The target was a bacterial thioredoxin, a small redox protein that reduces disulfides using a pair of active-site cysteines. The binder, a 125-residue nanobody, was modelled against the surface around the active-site tryptophan and its neighbouring loops.

Target sequence: MATIDVTDSTFEATVLKSDKPVLVDFWADWCGPCKQLSPVVEELSDKYEGQMVFAKIDTNANTATPMNYQVMALPTLLVFKDGQVVNQITGATTKAKLVQAIEGSL

Starting nanobody: QVQLVETGGGLVQAGGSLRLSCAASGRTISDAFIAWFRQAPGTEREFVALIKGDGSTYYADSVKGRFVISRDNDKNMAYLQMNSLKSEDTAIYYCGAGEYDEENESYRLFASFYWGQGTQVTVSS

This is the structural model for those sequences.
Amino acid sequence: MATIDVTDSTFEATVLKSDKPVLVDFWADWCGPCKQLSPVVEELSDKYEGQMVFAKIDTNANTATPMNYQVMALPTLLVFKDGQVVNQITGATTKAKLVQAIEGSL
Amino acid sequence: QVQLVETGGGLVQAGGSLRLSCAASGRTISDAFIAWFRQAPGTEREFVALIKGDGSTYYADSVKGRFVISRDNDKNMAYLQMNSLKSEDTAIYYCGAGEYDEENESYRLFASFYWGQGTQVTVSS
Repeated sequence: MATIDVTDSTFEATVLKSDKPVLVDFWADWCGPCKQLSPVVEELSDKYEGQMVFAKIDTNANTATPMNYQVMALPTLLVFKDGQVVNQITGATTKAKLVQAIEGSL
Repeated sequence: QVQLVETGGGLVQAGGSLRLSCAASGRTISDAFIAWFRQAPGTEREFVALIKGDGSTYYADSVKGRFVISRDNDKNMAYLQMNSLKSEDTAIYYCGAGEYDEENESYRLFASFYWGQGTQVTVSS
């Protein structure tokens, strides 16, 4: 509910030009671990509402952004602050590790 | 390093069929996932279909029921059978490959995932 769908065309405005840190969830519907991670990201998007923007990008429909940021694996979470990548988590992860990454980027 | 080559494109009338081939070299692809993408003029590249090493398949909504992805591991090939073609299917079609990385529990693409020339499919009305 609190996550925002972004596309290659909306990425700059929503992610790079955000006045808040942005966590971006790179996913695809064929990726089982991506589906397992999604509810955790949604839960954290509610917890950190107002402090961080949570975005997700469907890599089936949006191929330019993953290429530009060298996202070569799914799931991948990138945390942006002031238009720069400040943290990256690749593959399965825990809620505790996600919280650690989020709080380190606030 | 795997190299992937797309063939089988051409001109076809709406309602017709084509079969695209994706030939892999440099590595066997028997346990890799293989995917097809396409790009029409003036659009972004989009996902078409994927087949995993275990044979499970995934399709974009726009092609479900019309396209069938398959593989022939003995020939190190994957195929995209395209039926009931529409003008909207006109595009350059590209194949790519990847694998499941058990250490990171992630799906990892081979390097150069998208560097082929692709194969042109043109569907006339």

Residues are numbered sequentially along each chain, not by an antibody scheme. At the start, the binder's F33, F47, L50, Y58 and Y107 surrounded target W30, while CDR3 made backbone hydrogen bonds to target M72, L74 and A92. Every structure and outcome here was computed, and none was tested experimentally. Each round was compared with the incumbent, the best design up to that point.

### Round 1: E105G

With E105G in CDR3, the binder's predicted affinity climbed. The glutamate had rested against target A92 and shared a backbone hydrogen bond with it. Glycine gave up the packing but kept the bond, which needs no side chain. A plausible reading is that holding a carboxylate against this nonpolar spot cost more than the contact earned. E105G was carried forward.

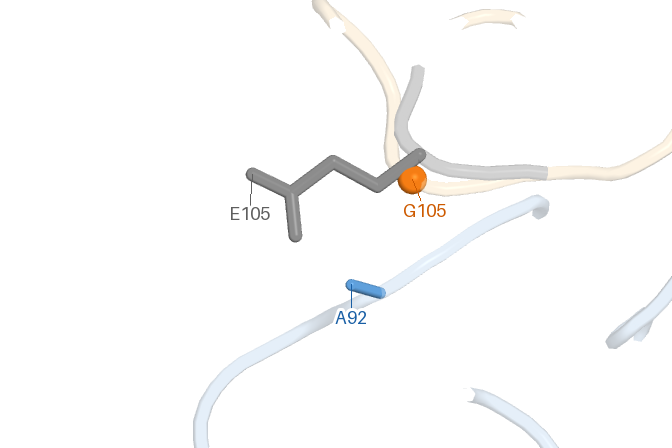
E105G beside target A92, with the old side chain in gray, the new one in orange and target residues in blue. Each close-up shows one of several predicted models, with close polar atoms joined by dashes; the text goes by what most predictions agree on, which may be fewer bonds.

### Round 2: L109G

L109G against the incumbent was a tie in predicted binding. This CDR3 leucine had leaned on target M72, and glycine preserved only the backbone hydrogen bond to that residue. The leucine's packing apparently added little in this setting. The incumbent stayed as it was.

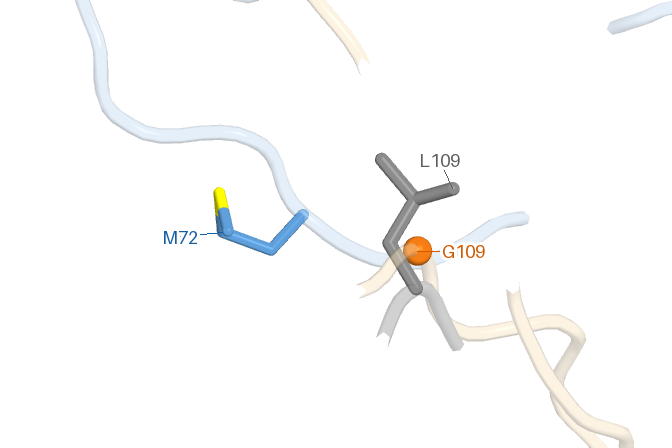
L109G next to target M72.

### Round 3: S106F

Following S106F, the modelled complex showed impaired binding. The CDR3 serine had only grazed target A73, L74, P75 and G91. Phenylalanine made firmer contact with A73 and G91, but the backbone hydrogen bond from binder N104 to target A92 disappeared. The ring may have been too bulky to fit without displacing the neighbouring backbone, and it was not kept.

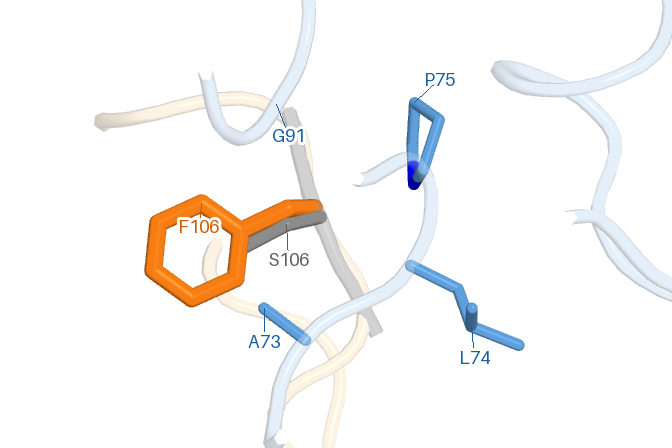
S106F among target A73, L74, P75 and G91.

### Round 4: F33W

For F33W in CDR1, the predicted outcome was a loss of affinity. Phenylalanine had sat against target W30, whereas tryptophan hardly reached it. A larger ring offers more surface only if it can adopt a suitable orientation, which the indole probably could not do here. F33 stayed.

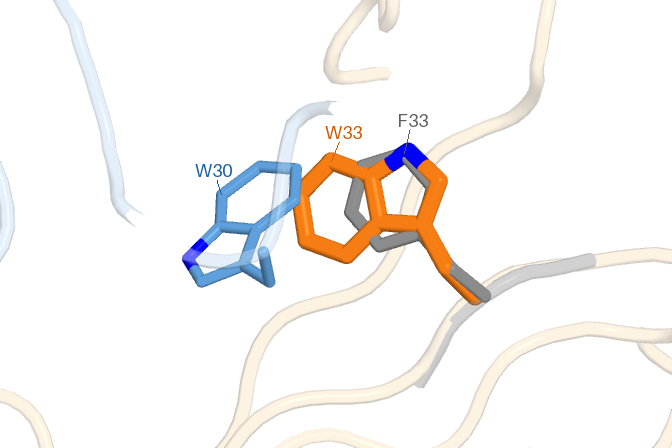
F33W beside target W30.

### Round 5: S106V, L109M and Y114W

When S106V, L109M and Y114W were made together in CDR3, predicted affinity rose. Valine turned the serine's glancing contacts with target A73 and G91 into real packing, without the hydrogen bond loss seen with phenylalanine. Methionine kept both the backbone bond and the side-chain contact with target M72, and also reached target L74.

The contacts changed most at binder position 114. Tyrosine had touched only target M67, while tryptophan lay against T63, P66, M67 and M72 and hydrogen-bonded to the backbone of V71. An indole suits such a patch because it combines a broad nonpolar face with an NH donor. The gain could not be assigned to any one mutation from this round, and all three were carried forward.

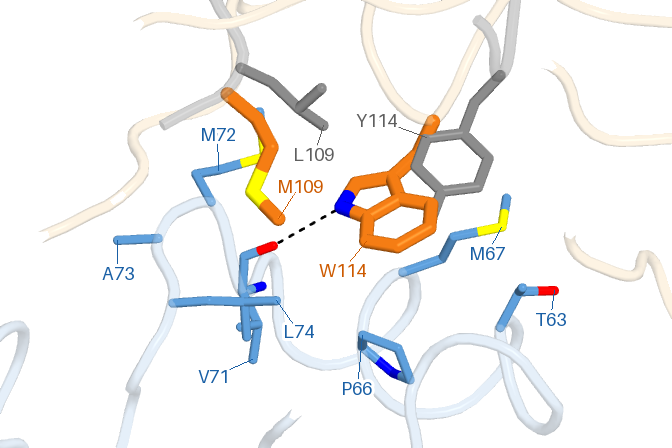
Y114W and L109M with target T63, P66, M67, V71, M72, A73 and L74.

### Round 6: Y100T, V106I and A111I

Setting the CDR3 trio Y100T, V106I and A111I against the incumbent gave the incumbent a large advantage in predicted binding. Threonine lost the tyrosine's contact with target P33, and isoleucine at 106 held target G91 but let go of A73. There were additions too: binder I111 pressed on target M72, which alanine had only brushed, and binder Y58 met target D29.

However, binder W114 lost its contacts with target P66 and M72 and its hydrogen bond to V71. I111 may have crowded the tryptophan away from M72, although three simultaneous changes left the cause uncertain. None was kept.

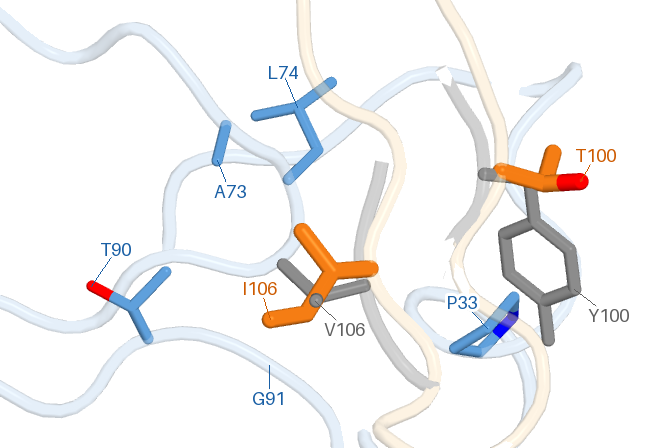
V106I and Y100T with target P33, A73, L74, T90 and G91.

### Round 7: Y100I, G105I and F110A

After Y100I, G105I and F110A in CDR3, predicted binding was severely impaired. In the incumbent, Y100 had lain against target P33, G105 had bonded to the backbone of target A92, and F110 had skimmed target M72. The variant could not be placed reliably on the target, so there were no new contacts to interpret. Removing two aromatics while replacing a flexible glycine with a branched residue may have reshaped the loop. The incumbent stood.

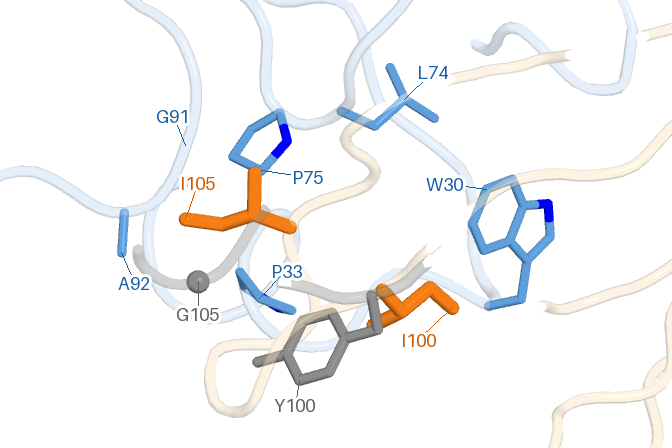
G105I and Y100I, with the variant superimposed on the earlier design's pose, near target W30, P33, L74, P75, G91 and A92.

### Round 8: L50M

The computed outcome for L50M in CDR2 was weaker affinity. Both side chains contacted target W30, and binder R45 even gained packing against target T63, so the contacts did not explain the loss. Possibly the branched leucine offered the indole a better-defined surface than flexible methionine did. Leucine was retained.

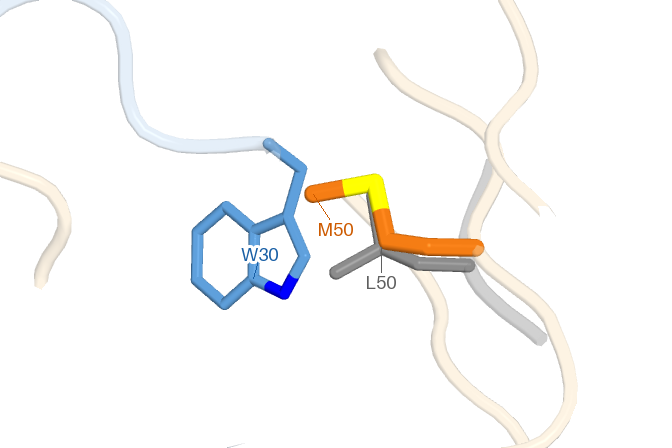
L50M beside target W30.

### Round 9: Y107H

With Y107H in CDR3, predicted affinity was preserved. Histidine kept the tyrosine's contacts with target W30 and C31 and its backbone hydrogen bond to L74. It lost target P33, while binder Y58 picked up target D29. A smaller aromatic ring seemed sufficient in this background, but a tie left tyrosine in place.

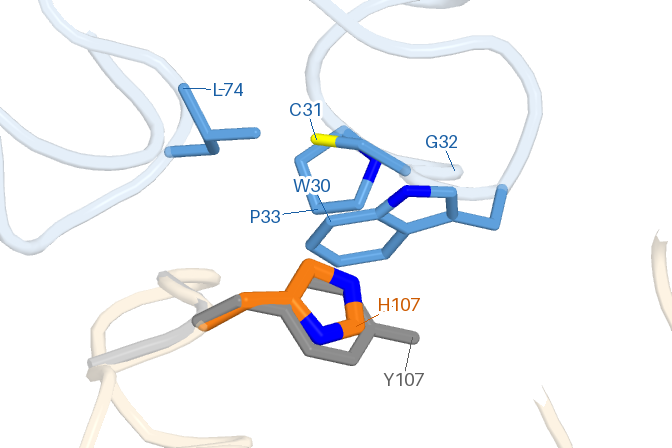
Y107H with target W30, C31, G32, P33 and L74.

### Round 10: Y100M

Y100M versus the incumbent came out even in predicted binding. The CDR3 tyrosine had rested on target P33, and methionine found no lasting contact. That interaction therefore looked dispensable, which suggests that losing it was not enough to explain rounds 6 and 7. The mutation was not adopted.

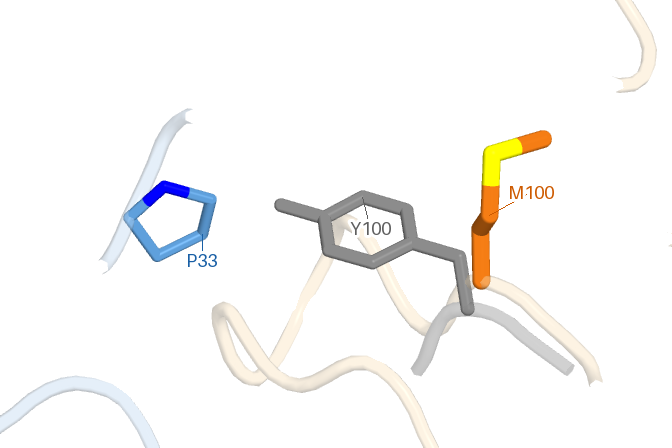
Y100M near target P33.

### Round 11: N104D

Following N104D, the complex showed unchanged predicted binding. Asparagine and aspartate both held target A92 through a backbone hydrogen bond. The added charge was probably tolerated because this CDR3 side chain lay clear of the target, unlike the glutamate originally next door at 105. N104 remained.

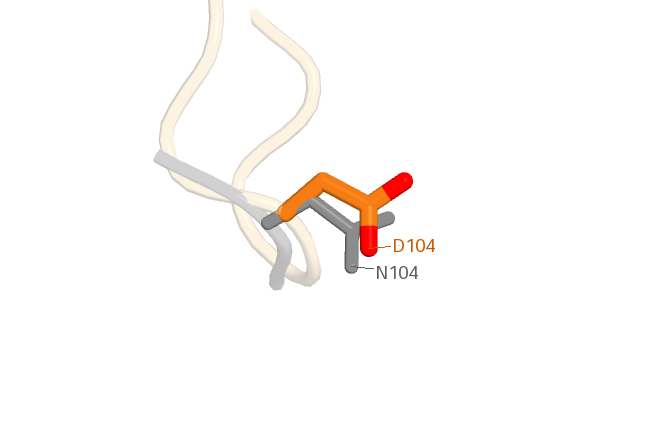
N104D, with no target residue near enough to draw.

### Round 12: M109G

For M109G, the prediction was a loss of affinity. The backbone hydrogen bond to target M72 survived, but the packing against M72 and L74 went. Further away, binder F33 and K52 lost their packing on target W30, and binder R45 lost a hydrogen bond to target T63.

The comparison with round 2 is useful: glycine had matched leucine there, yet it fell short of methionine here. Methionine's longer reach may have helped seat the whole binder, although the two backgrounds also differed at 106 and 114. M109 was kept.

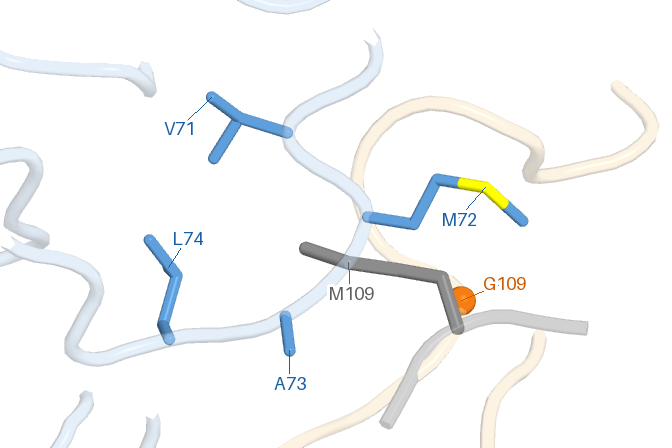
M109G along target V71, M72, A73 and L74.

### Round 13: Y107V

When Y107V was made, predicted affinity slipped. Like histidine, valine kept target W30, C31 and the backbone bond to L74 while losing P33. The surroundings also shifted. Binder F37 left target T63, binder R45 traded its hydrogen bond to T63 for packing, and binder F113 and W114 gained target W30 and T59, respectively.

Since histidine had tied with the same local partners, the difference may have been shape, with a flat ring covering this surface better than a short, branched side chain. The incumbent was unchanged.

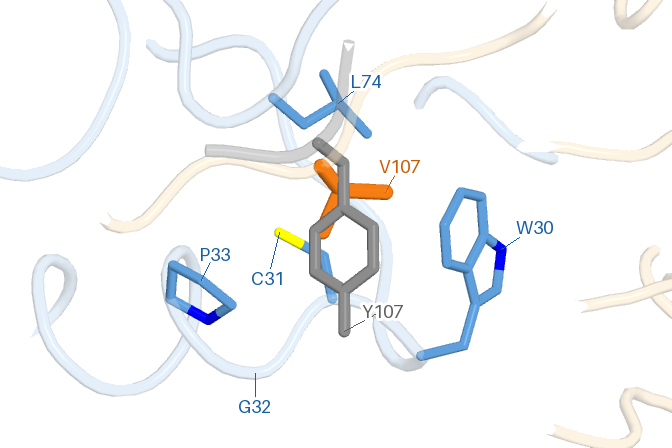
Y107V with target W30, C31, G32, P33 and L74.

### Round 14: G105K

Between G105K and the incumbent, predicted binding was a draw. Lysine lay against target P33 and A92, presumably through its aliphatic stem, but the backbone hydrogen bond to A92 was lost. The two effects may have cancelled. Tolerance of such a long residue also hinted that the original glutamate's drawback had been its negative charge more than its size. Glycine stayed.

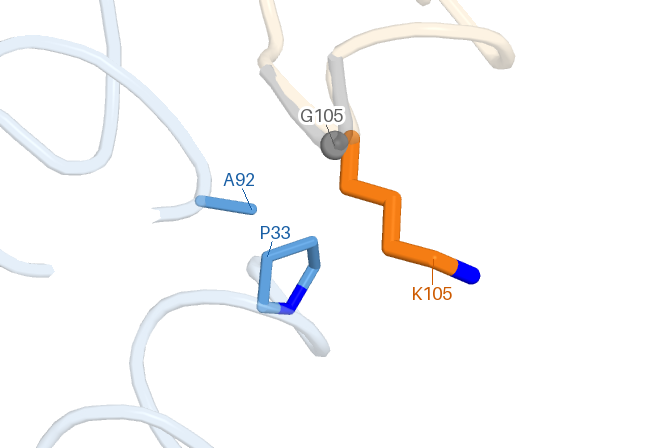
G105K beside target P33 and A92.

### Round 15: N104Y

After N104Y, modelled binding was unchanged. Tyrosine maintained the backbone hydrogen bond with target A92, and its ring added no contact. Together with N104D, this pointed to a position that worked through its main chain and cared little about the side chain. The incumbent carried on.

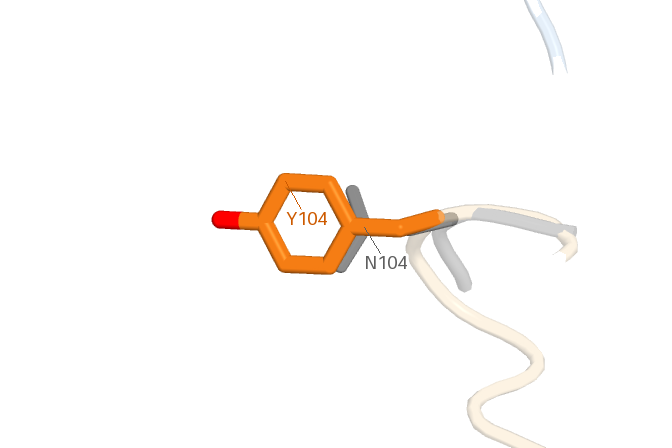
N104Y, with no target residue within drawing distance.

### Round 16: L50F, Y107G and R108K

For L50F, Y107G and R108K together, the predicted outcome was a large loss of affinity. No dependable binding arrangement emerged for the variant. Beforehand, binder L50 and Y107 had both flanked target W30, while R108 had made only slight contact with target M72 and A73. Enlarging one neighbour of W30 and stripping the side chain from another plausibly spoiled the fit, but the individual effects could not be separated. All three were dropped.

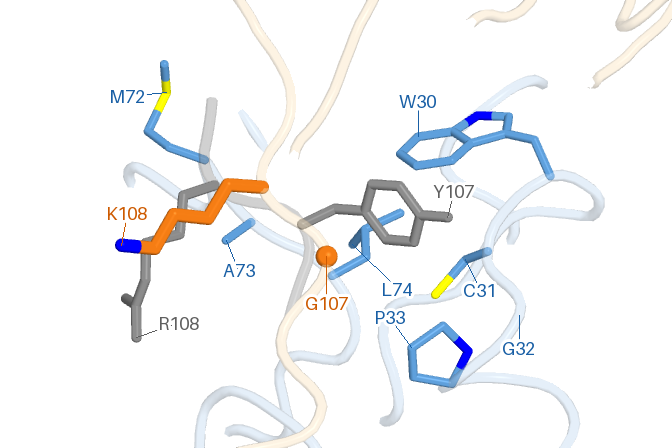
Y107G and R108K with target W30, C31, G32, P33, M72, A73 and L74.

### Round 17: Y58N

With Y58N in CDR2, predicted affinity climbed. Tyrosine had packed against target W30 and asparagine scarcely touched it, so the local contact alone did not explain the gain.

The binder's framework contacts changed as well. F37 moved from target T63 to W30, and R45 gained packing on target N60 while losing its hydrogen bond to T63. Binder E44 met target A61 and no longer sat near the like-charged target D8. Removing the bulky ring may have let the nanobody settle into a better position. Charge relief could have helped, though the same pair had also separated in round 13 without a net benefit. Y58N was carried forward.

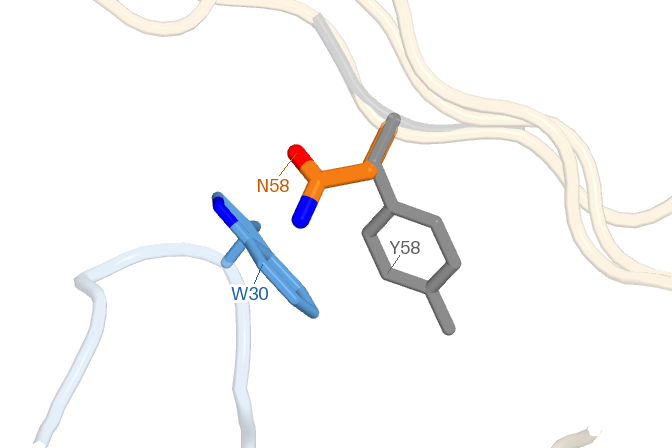
Y58N beside target W30, with the old binder superimposed on the new pose.

### Round 18: Y107H

Y107H against the incumbent, which now carried N58, left the predicted binding advantage with the incumbent. Both rings contacted target W30 and C31, and both residues made the backbone bond to L74. Elsewhere, binder V106 gained target A73, but binder F37 lost its recently acquired contact with W30.

The same mutation had been neutral in round 9, so the rearranged interface may have relied more on tyrosine to keep W30 enclosed. A substitution tolerated in one background needs rechecking in the next. Tyrosine stayed.

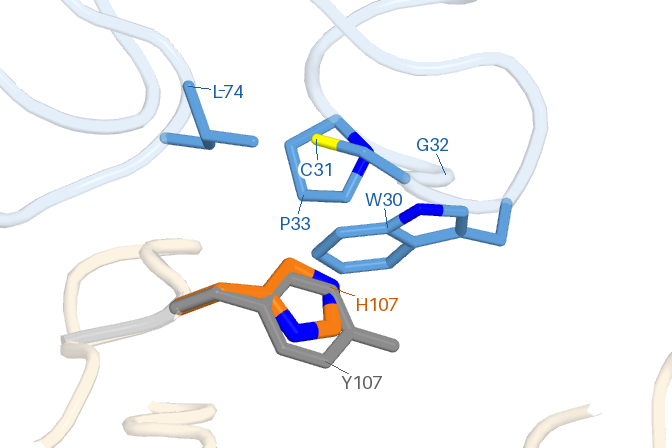
Y107H among target W30, C31, G32, P33 and L74.

### Round 19: Y107T

Following Y107T, the complex showed greatly impaired predicted binding. Threonine retained target W30 and the backbone hydrogen bond to L74 but no longer reached C31. Being short and polar, it probably covered too little of this nonpolar surface, and the backbone bond could not make up for that. It was not kept.

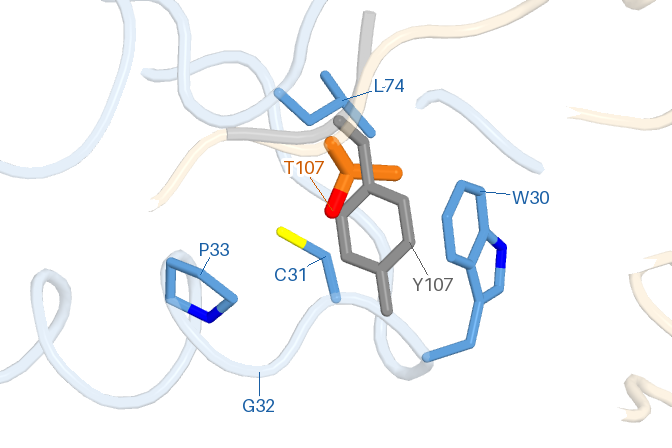
Y107T with target W30, C31, G32, P33 and L74.

### The overall best design

The best design was the one from round 17, carrying Y58N, E105G, S106V, L109M and Y114W. Its predicted binding was far better than that of the starting nanobody, and its interface was modelled with confidence.

Final sequence: QVQLVETGGGLVQAGGSLRLSCAASGRTISDAFIAWFRQAPGTEREFVALIKGDGSTNYADSVKGRFVISRDNDKNMAYLQMNSLKSEDTAIYYCGAGEYDEENGVYRMFASFWWGQGTQVTVSS

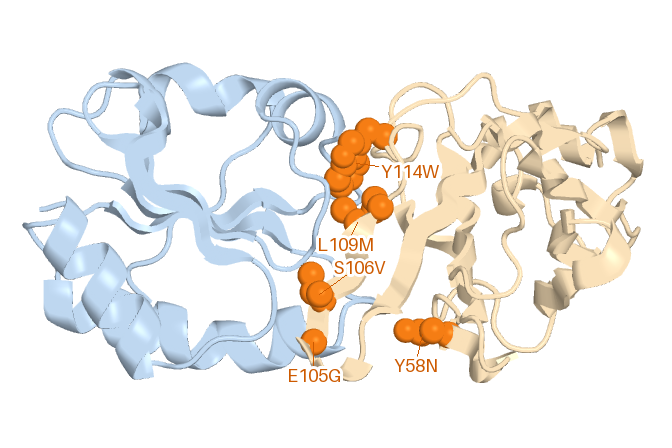
The whole final complex, with the target in pale blue, the binder in pale orange and side chains that differ from the start as orange spheres.

### What this target wanted

The predictions favored a hydrophobic enclosure around target W30, formed in the end by binder F37, F47, L50, Y107 and F113. Tyrosine was the most dependable residue at 107, and leucine beat methionine at 50. Extra bulk near W30 was no sure gain, since tryptophan at 33 did worse and the smaller asparagine at 58 did better.

They also favored a CDR3 whose backbone bonded to target A92 through positions 104 and 105, to L74 through 107, and to M72 through 109. Around those bonds, the preferred combination was a compact valine at 106, a long nonpolar methionine at 109, and a tryptophan at 114 that covered target P66 and M67 while bonding to the V71 backbone. Binder positions 100 and 104 tolerated the single substitutions tried, and 105 did equally well with glycine or lysine.

The predictions argued against glutamate at binder position 105, a bulky ring at 106, small nonaromatic residues at 107 and removal of the methionine side chain at 109. They also disfavored the combined changes that pulled binder W114 off part of its patch.